Design review of a nanobody against the MazG-like family protein from Carboxydocella

Target, the MazG-like family protein: MNKEDLLNETMASLAEYLPKLIAGCQKIAEQFHTADEASAMQLLPAAIEGLEWVITAVSELQKFGLLTEIDPSKLTMHFSELESALANRDYILLGDLLEYEIVPVLEEWLDN

Starting nanobody (VHH), numbered sequentially: EVQLVESGGGLVQAGGSLRLSCVASGISLGGGLLAWYRQPPGNERDWVATISLLGTDYADSVKGRFTVSRDNAKNTLYLQMNSLEPEDTATYYCWDNFNWIWGQGTLVTVSS

Co-folded model of the target and the binder:
Amino acid sequence: MNKEDLLNETMASLAEYLPKLIAGCQKIAEQFHTADEASAMQLLPAAIEGLEWVITAVSELQKFGLLTEIDPSKLTMHFSELESALANRDYILLGDLLEYEIVPVLEEWLDN
Amino acid sequence: EVQLVESGGGLVQAGGSLRLSCVASGISLGGGLLAWYRQPPGNERDWVATISLLGTDYADSVKGRFTVSRDNAKNTLYLQMNSLEPEDTATYYCWDNFNWIWGQGTLVTVSS
Repeated sequence: MNKEDLLNETMASLAEYLPKLIAGCQKIAEQFHTADEASAMQLLPAAIEGLEWVITAVSELQKFGLLTEIDPSKLTMHFSELESALANRDYILLGDLLEYEIVPVLEEWLDN
Repeated sequence: EVQLVESGGGLVQAGGSLRLSCVASGISLGGGLLAWYRQPPGNERDWVATISLLGTDYADSVKGRFTVSRDNAKNTLYLQMNSLEPEDTATYYCWDNFNWIWGQGTLVTVSS
């Protein structure tokens, strides 16, 4: 696979995945907010892996002059609070972070 | 119907090798974020390896011994396991992060 094909496939994968990741984060947030913490905790690692992948994909594409209007730090700035909320088992805060901090950033990226 | 089906597990002596396969149907694995996890008897499910268009990554405990790969033409994810140790005994699951789907698992038993 040549470099141009890899860049195109990565852009396509990112565009396909962002709506799915947003929906997943919203589902997990709802589970935390309705006291279905067991279900939320089963899915949360997948969402975190997805968030990390999205950050890496954006960063790699930016090395080649793509997606220059996107600022990955708007997403990563929330990771330490997410980790603290997880460590403290603060399930309401976990849901709030996903719904009100993380999802809006992802939606902004999808619109670009 | 969308599903992931693992195979290749079994009983093997320490120092031996196995290759696990995970065949997807109803979805394409191409361009995706895919992983192997394992659940030792009586323990939590642990991350083993990840593969995407952006590269591969491995848990420290398997680095240098395990290799994740995929064949998009066969819609199959692989895990080559070399230099197996008794602590590698677990049920191994493939995971498709883009579709949030687990396989059913394949049991690997490593005897001393």

All structures and binding effects described here were predicted by computer, and none was measured.

The first round changed the nanobody's CDR2 with S52G, and predicted affinity was lower. Ser52 had donated or accepted a hydrogen bond at target Trp53, whereas glycine kept no steady contact. In CDR3, hydrogen bonds from Asn97 to target Glu49 and from Asn99 to target Lys20 also disappeared, and some new packing elsewhere apparently did not compensate.

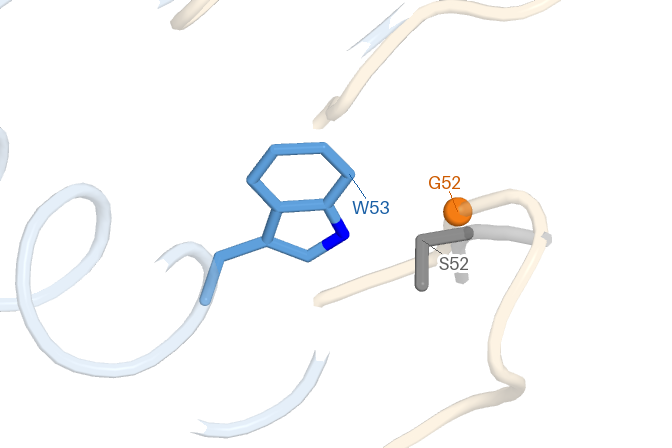
S52G beside target Trp53, with the old side chain in gray, the new one in orange and target residues in blue. In every panel, a dashed line is a polar contact in that particular model; the text goes by what most predictions agree on, which may be fewer bonds.

With L54M/F98H, in CDR2 and CDR3, the nanobody was far less likely to bind, by the model. Leu54 had rested against target Trp53, Thr56, Ala57 and Glu60, and Phe98 against target Ser13, Tyr17 and Trp53. The variant could not be placed reliably. Putting polar histidine among aromatic rings may have been costly, but the two changes could not be separated.

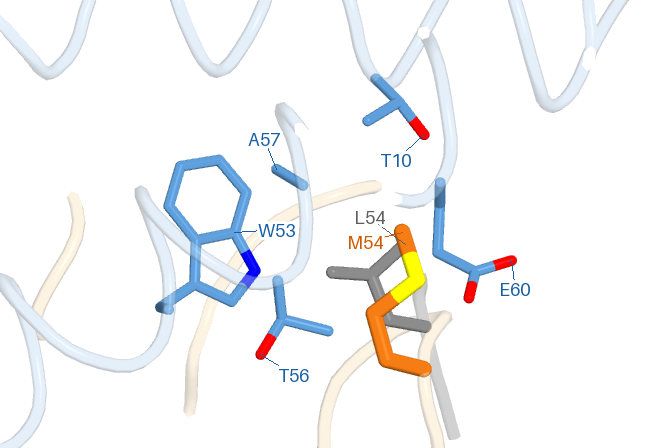
L54M with target Thr10, Trp53, Thr56, Ala57 and Glu60.

Next came S52R in CDR2, which made predicted affinity much higher. The serine's hydrogen bond to target Trp53 gave way to a salt bridge with target Glu49, an acid that suits arginine's long reach and positive charge. The nanobody also shifted: its Gly31 backbone bonded to target Glu9 instead of Ser13, its Leu53 moved from target Glu9 to Thr10 and Trp53, and its Thr50 released Glu49. The charge pair and the new seating probably both helped. This became the parent sequence.

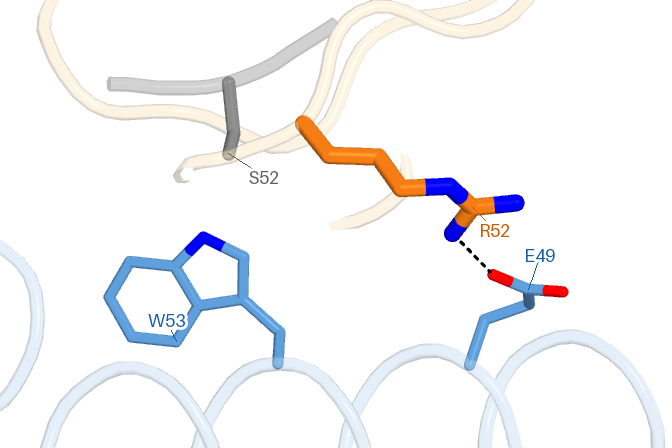
S52R with target Glu49 and Trp53.

R52G/N99D, in CDR2 and CDR3, had a strongly negative predicted effect. Asp99 turned the hydrogen bond with target Lys20 into a salt bridge, but Gly52 gave up the bridge to target Glu49, and the nanobody slid back toward its starting contacts. Losing the arginine was the likelier cause, since glycine had already fared poorly there on its own.

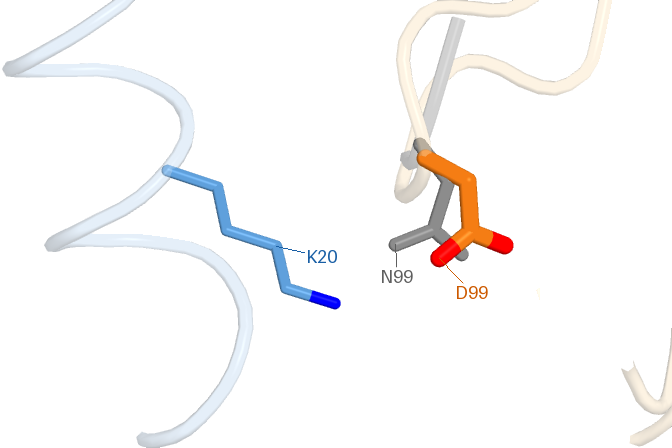
N99D with target Lys20.

Pairing CDR1 and CDR3 changes in L33F/N97D left predicted affinity far lower. In the parent sequence, Leu33 lay against target Glu49 and Trp53, while Asn97 touched target Ala46 and hydrogen-bonded to its backbone. No dependable complex emerged. Phenylalanine may have crowded its site, and aspartate cannot donate a hydrogen bond as an amide does, but neither was tested alone.

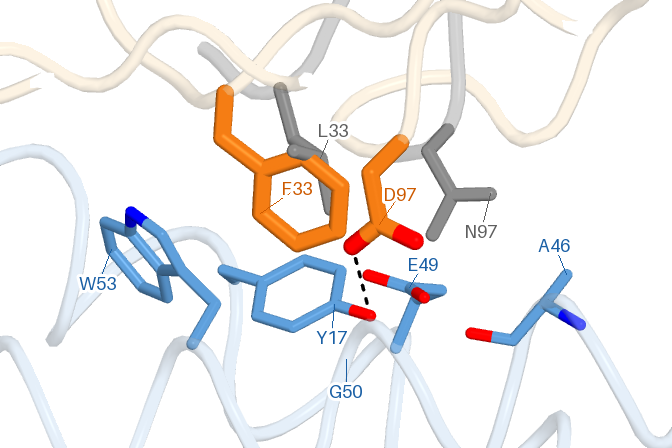
L33F/N97D with target Tyr17, Ala46, Glu49, Gly50 and Trp53.

The round with L33R/N99D also gave a design much less likely to bind, by the model. Asp99 again paired with target Lys20. Arg33 abandoned the leucine's contacts with target Glu49 and Trp53 for a salt bridge to target Glu16, which brought it near the like charge of Lys20. Lost packing and repulsion plausibly outweighed the new charge pairs.

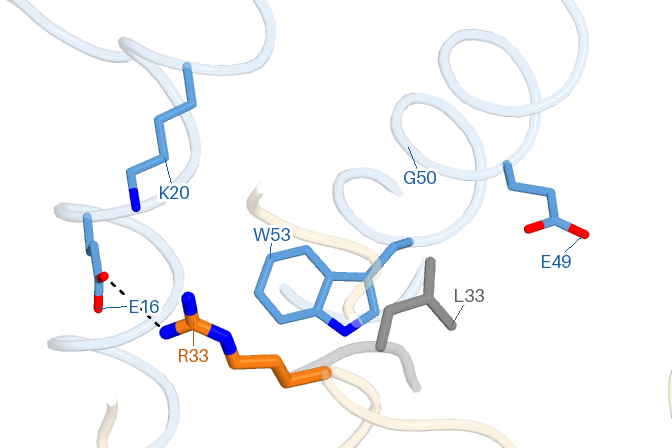
L33R with target Glu16, Lys20, Glu49, Gly50 and Trp53.

For W100F in CDR3, the predicted effect was large and negative. Trp100 had spanned target Gly24, Leu43, Ala46 and Ala47, and phenylalanine reached only Ala46. The small glycine and alanines leave room on this nonpolar surface, which seemed to need the larger indole ring to cover it.

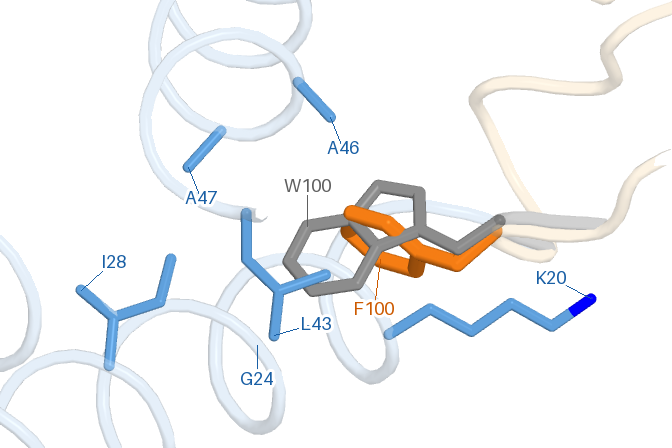
W100F with target Gly24, Ile28, Leu43, Ala46 and Ala47.

After L54H/F98I, predicted affinity fell sharply. The changes replaced the leucine lying on target Thr56 and Glu60 and the phenyl ring beside target Ser13, Tyr17 and Trp53, and the model found no convincing arrangement. Branched isoleucine may fit poorly where a flat ring sat, though the histidine could equally have been responsible.

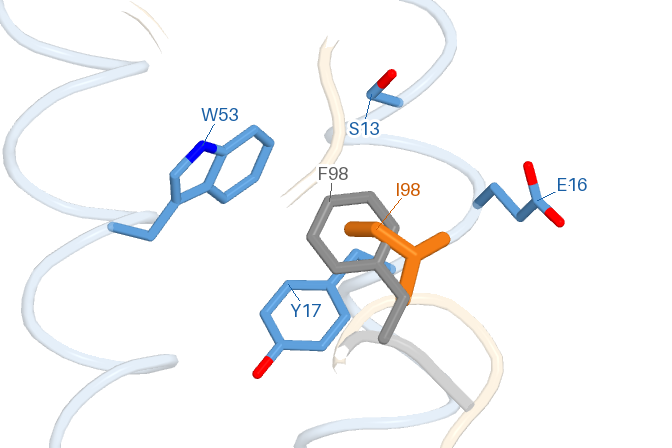
F98I with target Ser13, Glu16, Tyr17 and Trp53.

L33Q, alone in CDR1, made the nanobody less likely to bind, by the model. Glutamine hydrogen-bonded to target Glu49 but lost the leucine's packing against that residue and target Trp53. The bond from the nanobody's Gly31 backbone to target Glu9 went too. As with arginine, a polar contact appeared to be a poor exchange for a snug nonpolar one.

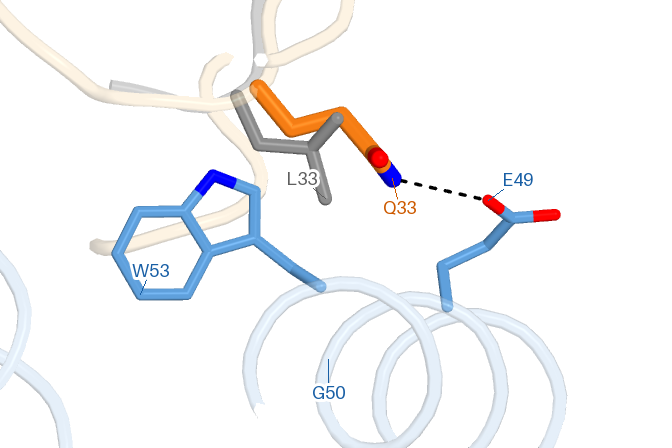
L33Q with target Glu49, Gly50 and Trp53.

The predicted effect of F98M in CDR3 was roughly neutral. Methionine stayed against target Tyr17 and Trp53, losing only the contact with target Ser13. Its flexible, nonpolar chain could evidently stand in for the ring, so aromaticity did not seem essential. The parent sequence kept Phe98.

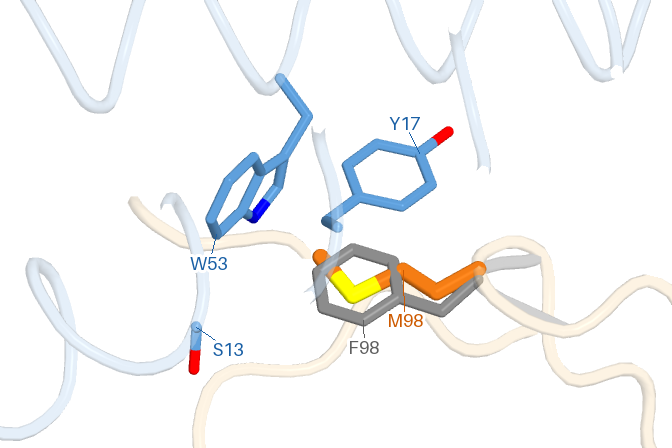
F98M with target Ser13, Tyr17 and Trp53.

The following round combined G31A in CDR1 with N99D in CDR3, and predicted affinity was higher. Gly31 had offered a backbone hydrogen bond to target Glu9; Ala31 instead leaned against Glu9 and bonded through its backbone to target Ser13 and Trp53. Asp99 replaced a neutral hydrogen bond with packing and a salt bridge at target Lys20, while the nanobody's Leu53 lost contact with target Trp53. A methyl group may have steadied the glycine-rich loop, and the acid complemented the lysine, but their shares of the gain were unknown. Both joined Arg52 in the parent sequence.

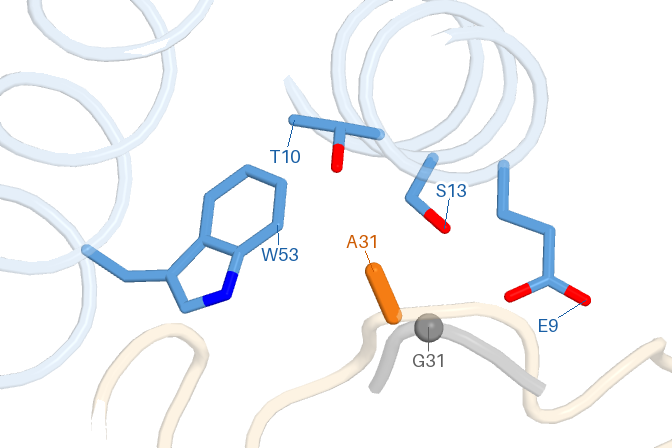
G31A with target Glu9, Thr10, Ser13 and Trp53.

By the model, L54N/F98Y was far less likely to bind than this new parent sequence. Both changes added polarity where nonpolar side chains had met the target, Leu54 at Thr56 and Glu60, and Phe98 at Ser13, Tyr17 and Trp53. With no reliable structure, there were no new contacts to show which mattered.

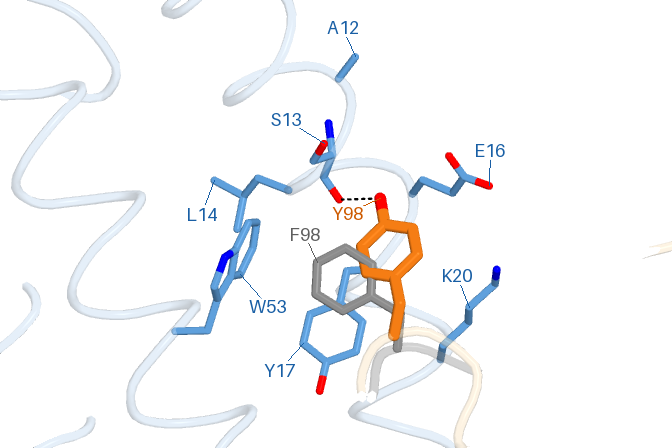
F98Y with target Ser13, Glu16, Tyr17, Lys20 and Trp53.

G30N/L54R, in CDR1 and CDR2, had a negative predicted effect. Gly30 had only grazed target Glu9 and Ser13, and asparagine merely brushed Glu9. Arg54 formed a salt bridge with target Glu60, but left target Thr56 and approached the positive target Lys63. Hydrogen bonds from Ala31 to target Ser13 and from framework Asn72 to target Glu9 were lost. Either the repulsion or the disturbance around CDR1 could have offset the bridge.

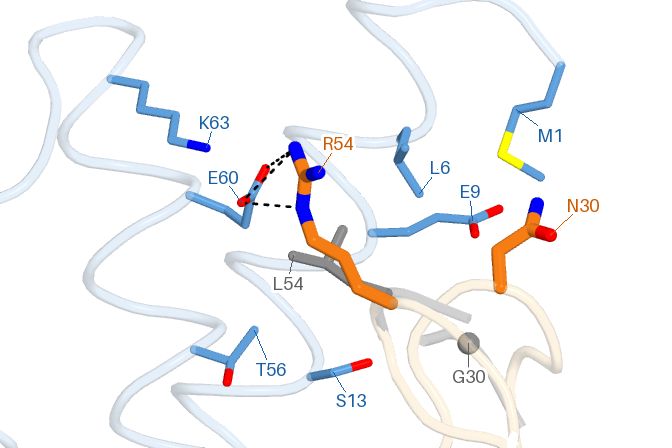
G30N/L54R with target Glu9, Ser13, Thr56, Glu60 and Lys63.

F98Y was then tried by itself, and predicted affinity was much lower. The model could no longer settle on a complex, although tyrosine differs from phenylalanine by just a hydroxyl. The site among target Ser13, Tyr17 and Trp53 may lack room or a bonding partner for that group. This change alone was enough to account for the earlier L54N/F98Y result, leaving the effect of Asn54 unresolved.

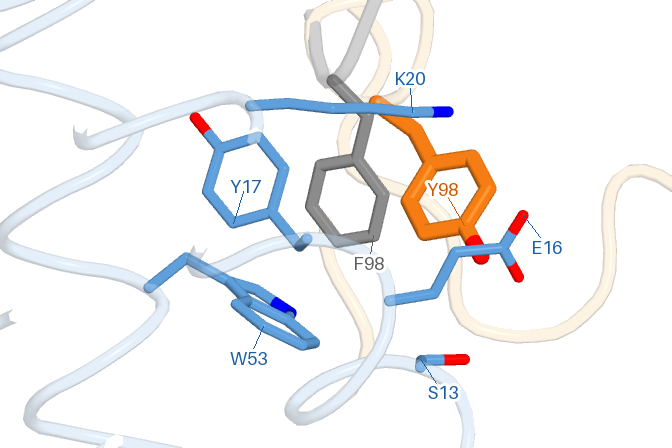
F98Y with target Ser13, Glu16, Tyr17, Lys20 and Trp53.

With A31H/D99E, the predicted effect was negative. His31 gained a hydrogen bond to target Glu9 and kept the backbone bond to target Trp53, but lost the one to target Ser13. Glu99 preserved the salt bridge with target Lys20, yet its longer chain came close to the like charge of target Glu16. The nanobody's Asn72 also lost target Glu9, and its Phe98 lost Ser13. The smaller residues seemed to fit better, though either change might have carried the penalty.

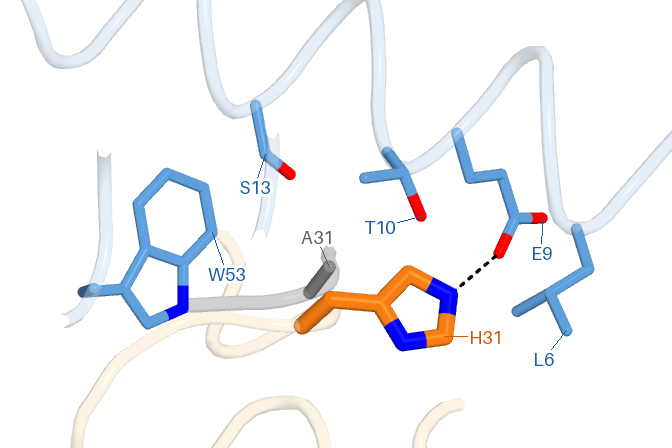
A31H with target Leu6, Glu9, Thr10, Ser13 and Trp53.

N97K in CDR3 lowered predicted affinity greatly. Lysine reached target Glu49 and formed a salt bridge, at the expense of the asparagine's packing and backbone hydrogen bond at target Ala46. Neighboring Phe98 lost target Ser13 as well. The short amide probably anchored the loop, and another positive charge may have added little at an acid that the parent sequence already engaged with Arg52.

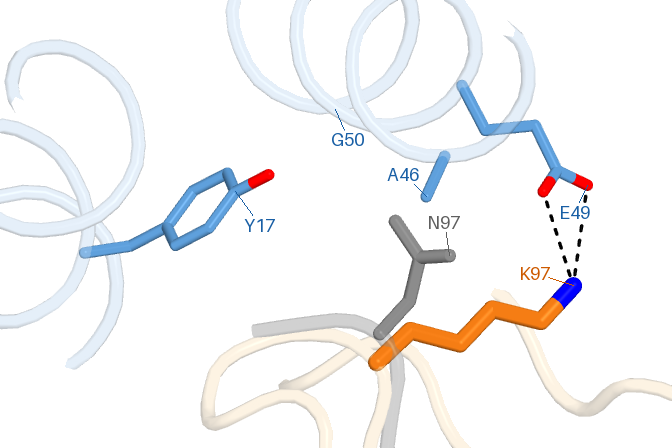
N97K with target Tyr17, Ala46, Glu49 and Gly50.

The model rated G30P/D99Y, in CDR1 and CDR3, far less likely to bind. Pro30 made firmer contact with target Glu9 than glycine had. Tyr99 lay along target Lys20 and hydrogen-bonded to target Glu16, but could not keep the salt bridge. That loss, or proline's restriction of the backbone, may explain the drop.

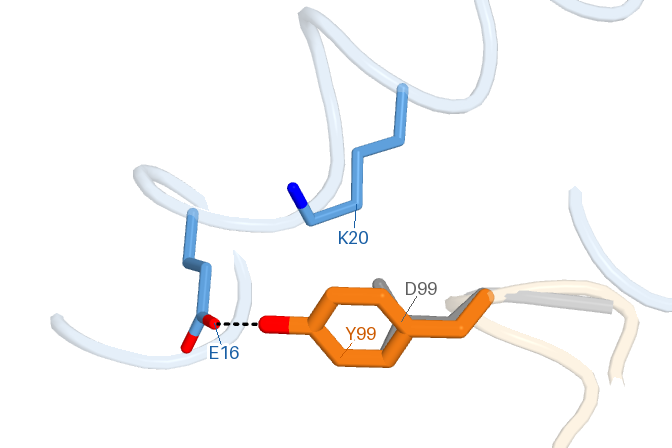
D99Y with target Glu16 and Lys20.

For G30P/F98Y, predicted affinity was far below that of the parent sequence. No trustworthy complex showed what became of Gly30's faint contacts or Phe98's place beside target Tyr17 and Trp53. Since tyrosine alone had done the same, the round revealed little about proline.

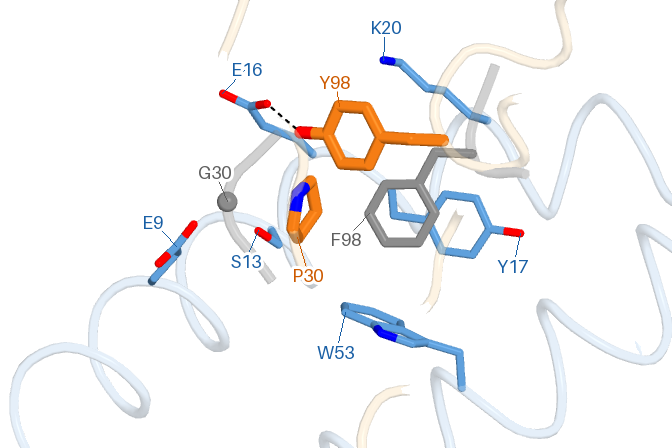
G30P/F98Y with target Glu9, Ser13, Tyr17 and Trp53.

The best design was G31A/S52R/N99D, with a confidently modelled interface and much higher predicted affinity than the starting nanobody.

Final sequence: EVQLVESGGGLVQAGGSLRLSCVASGISLGAGLLAWYRQPPGNERDWVATIRLLGTDYADSVKGRFTVSRDNAKNTLYLQMNSLEPEDTATYYCWDNFDWIWGQGTLVTVSS

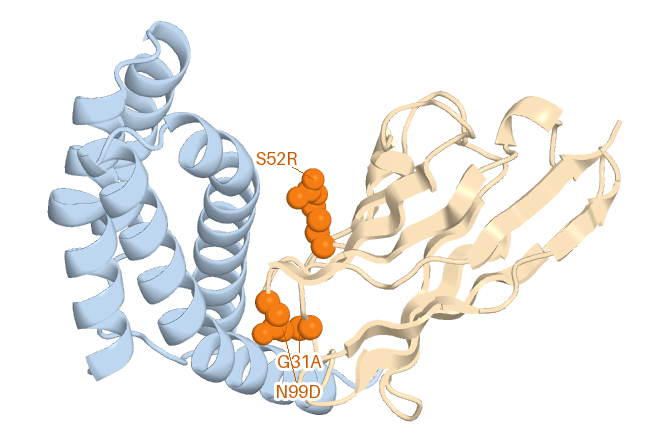
The whole final complex, with the target in pale blue, the nanobody in pale orange and side chains that differ from the start as orange spheres.

On this helical target surface, the predictions favored nonpolar packing supported by well-placed charges. Nanobody position 100 needed the breadth of tryptophan to cover target Gly24, Ile28, Leu43, Ala46 and Ala47. Position 98 suited phenylalanine or methionine against target Tyr17 and Trp53, and position 33 suited leucine against target Glu49 and Trp53. Leu53 and Leu54 covered the stretch around target Thr56, although Leu54 was never changed alone. Among polar residues, the predictions favored Arg52 opposite target Glu49, the clearest single gain, and Asn97 at the backbone of target Ala46. Small Ala31 near target Glu9 and Ser13 and short, acidic Asp99 opposite target Lys20 were favored as a pair.

The predictions argued against shrinking Trp100, adding a hydroxyl to Phe98, making position 33 polar or putting glycine at 52. They also discouraged salt bridges that displaced existing packing or a backbone hydrogen bond, and long charged side chains that came near a like charge at target Glu16, Lys20 or Lys63.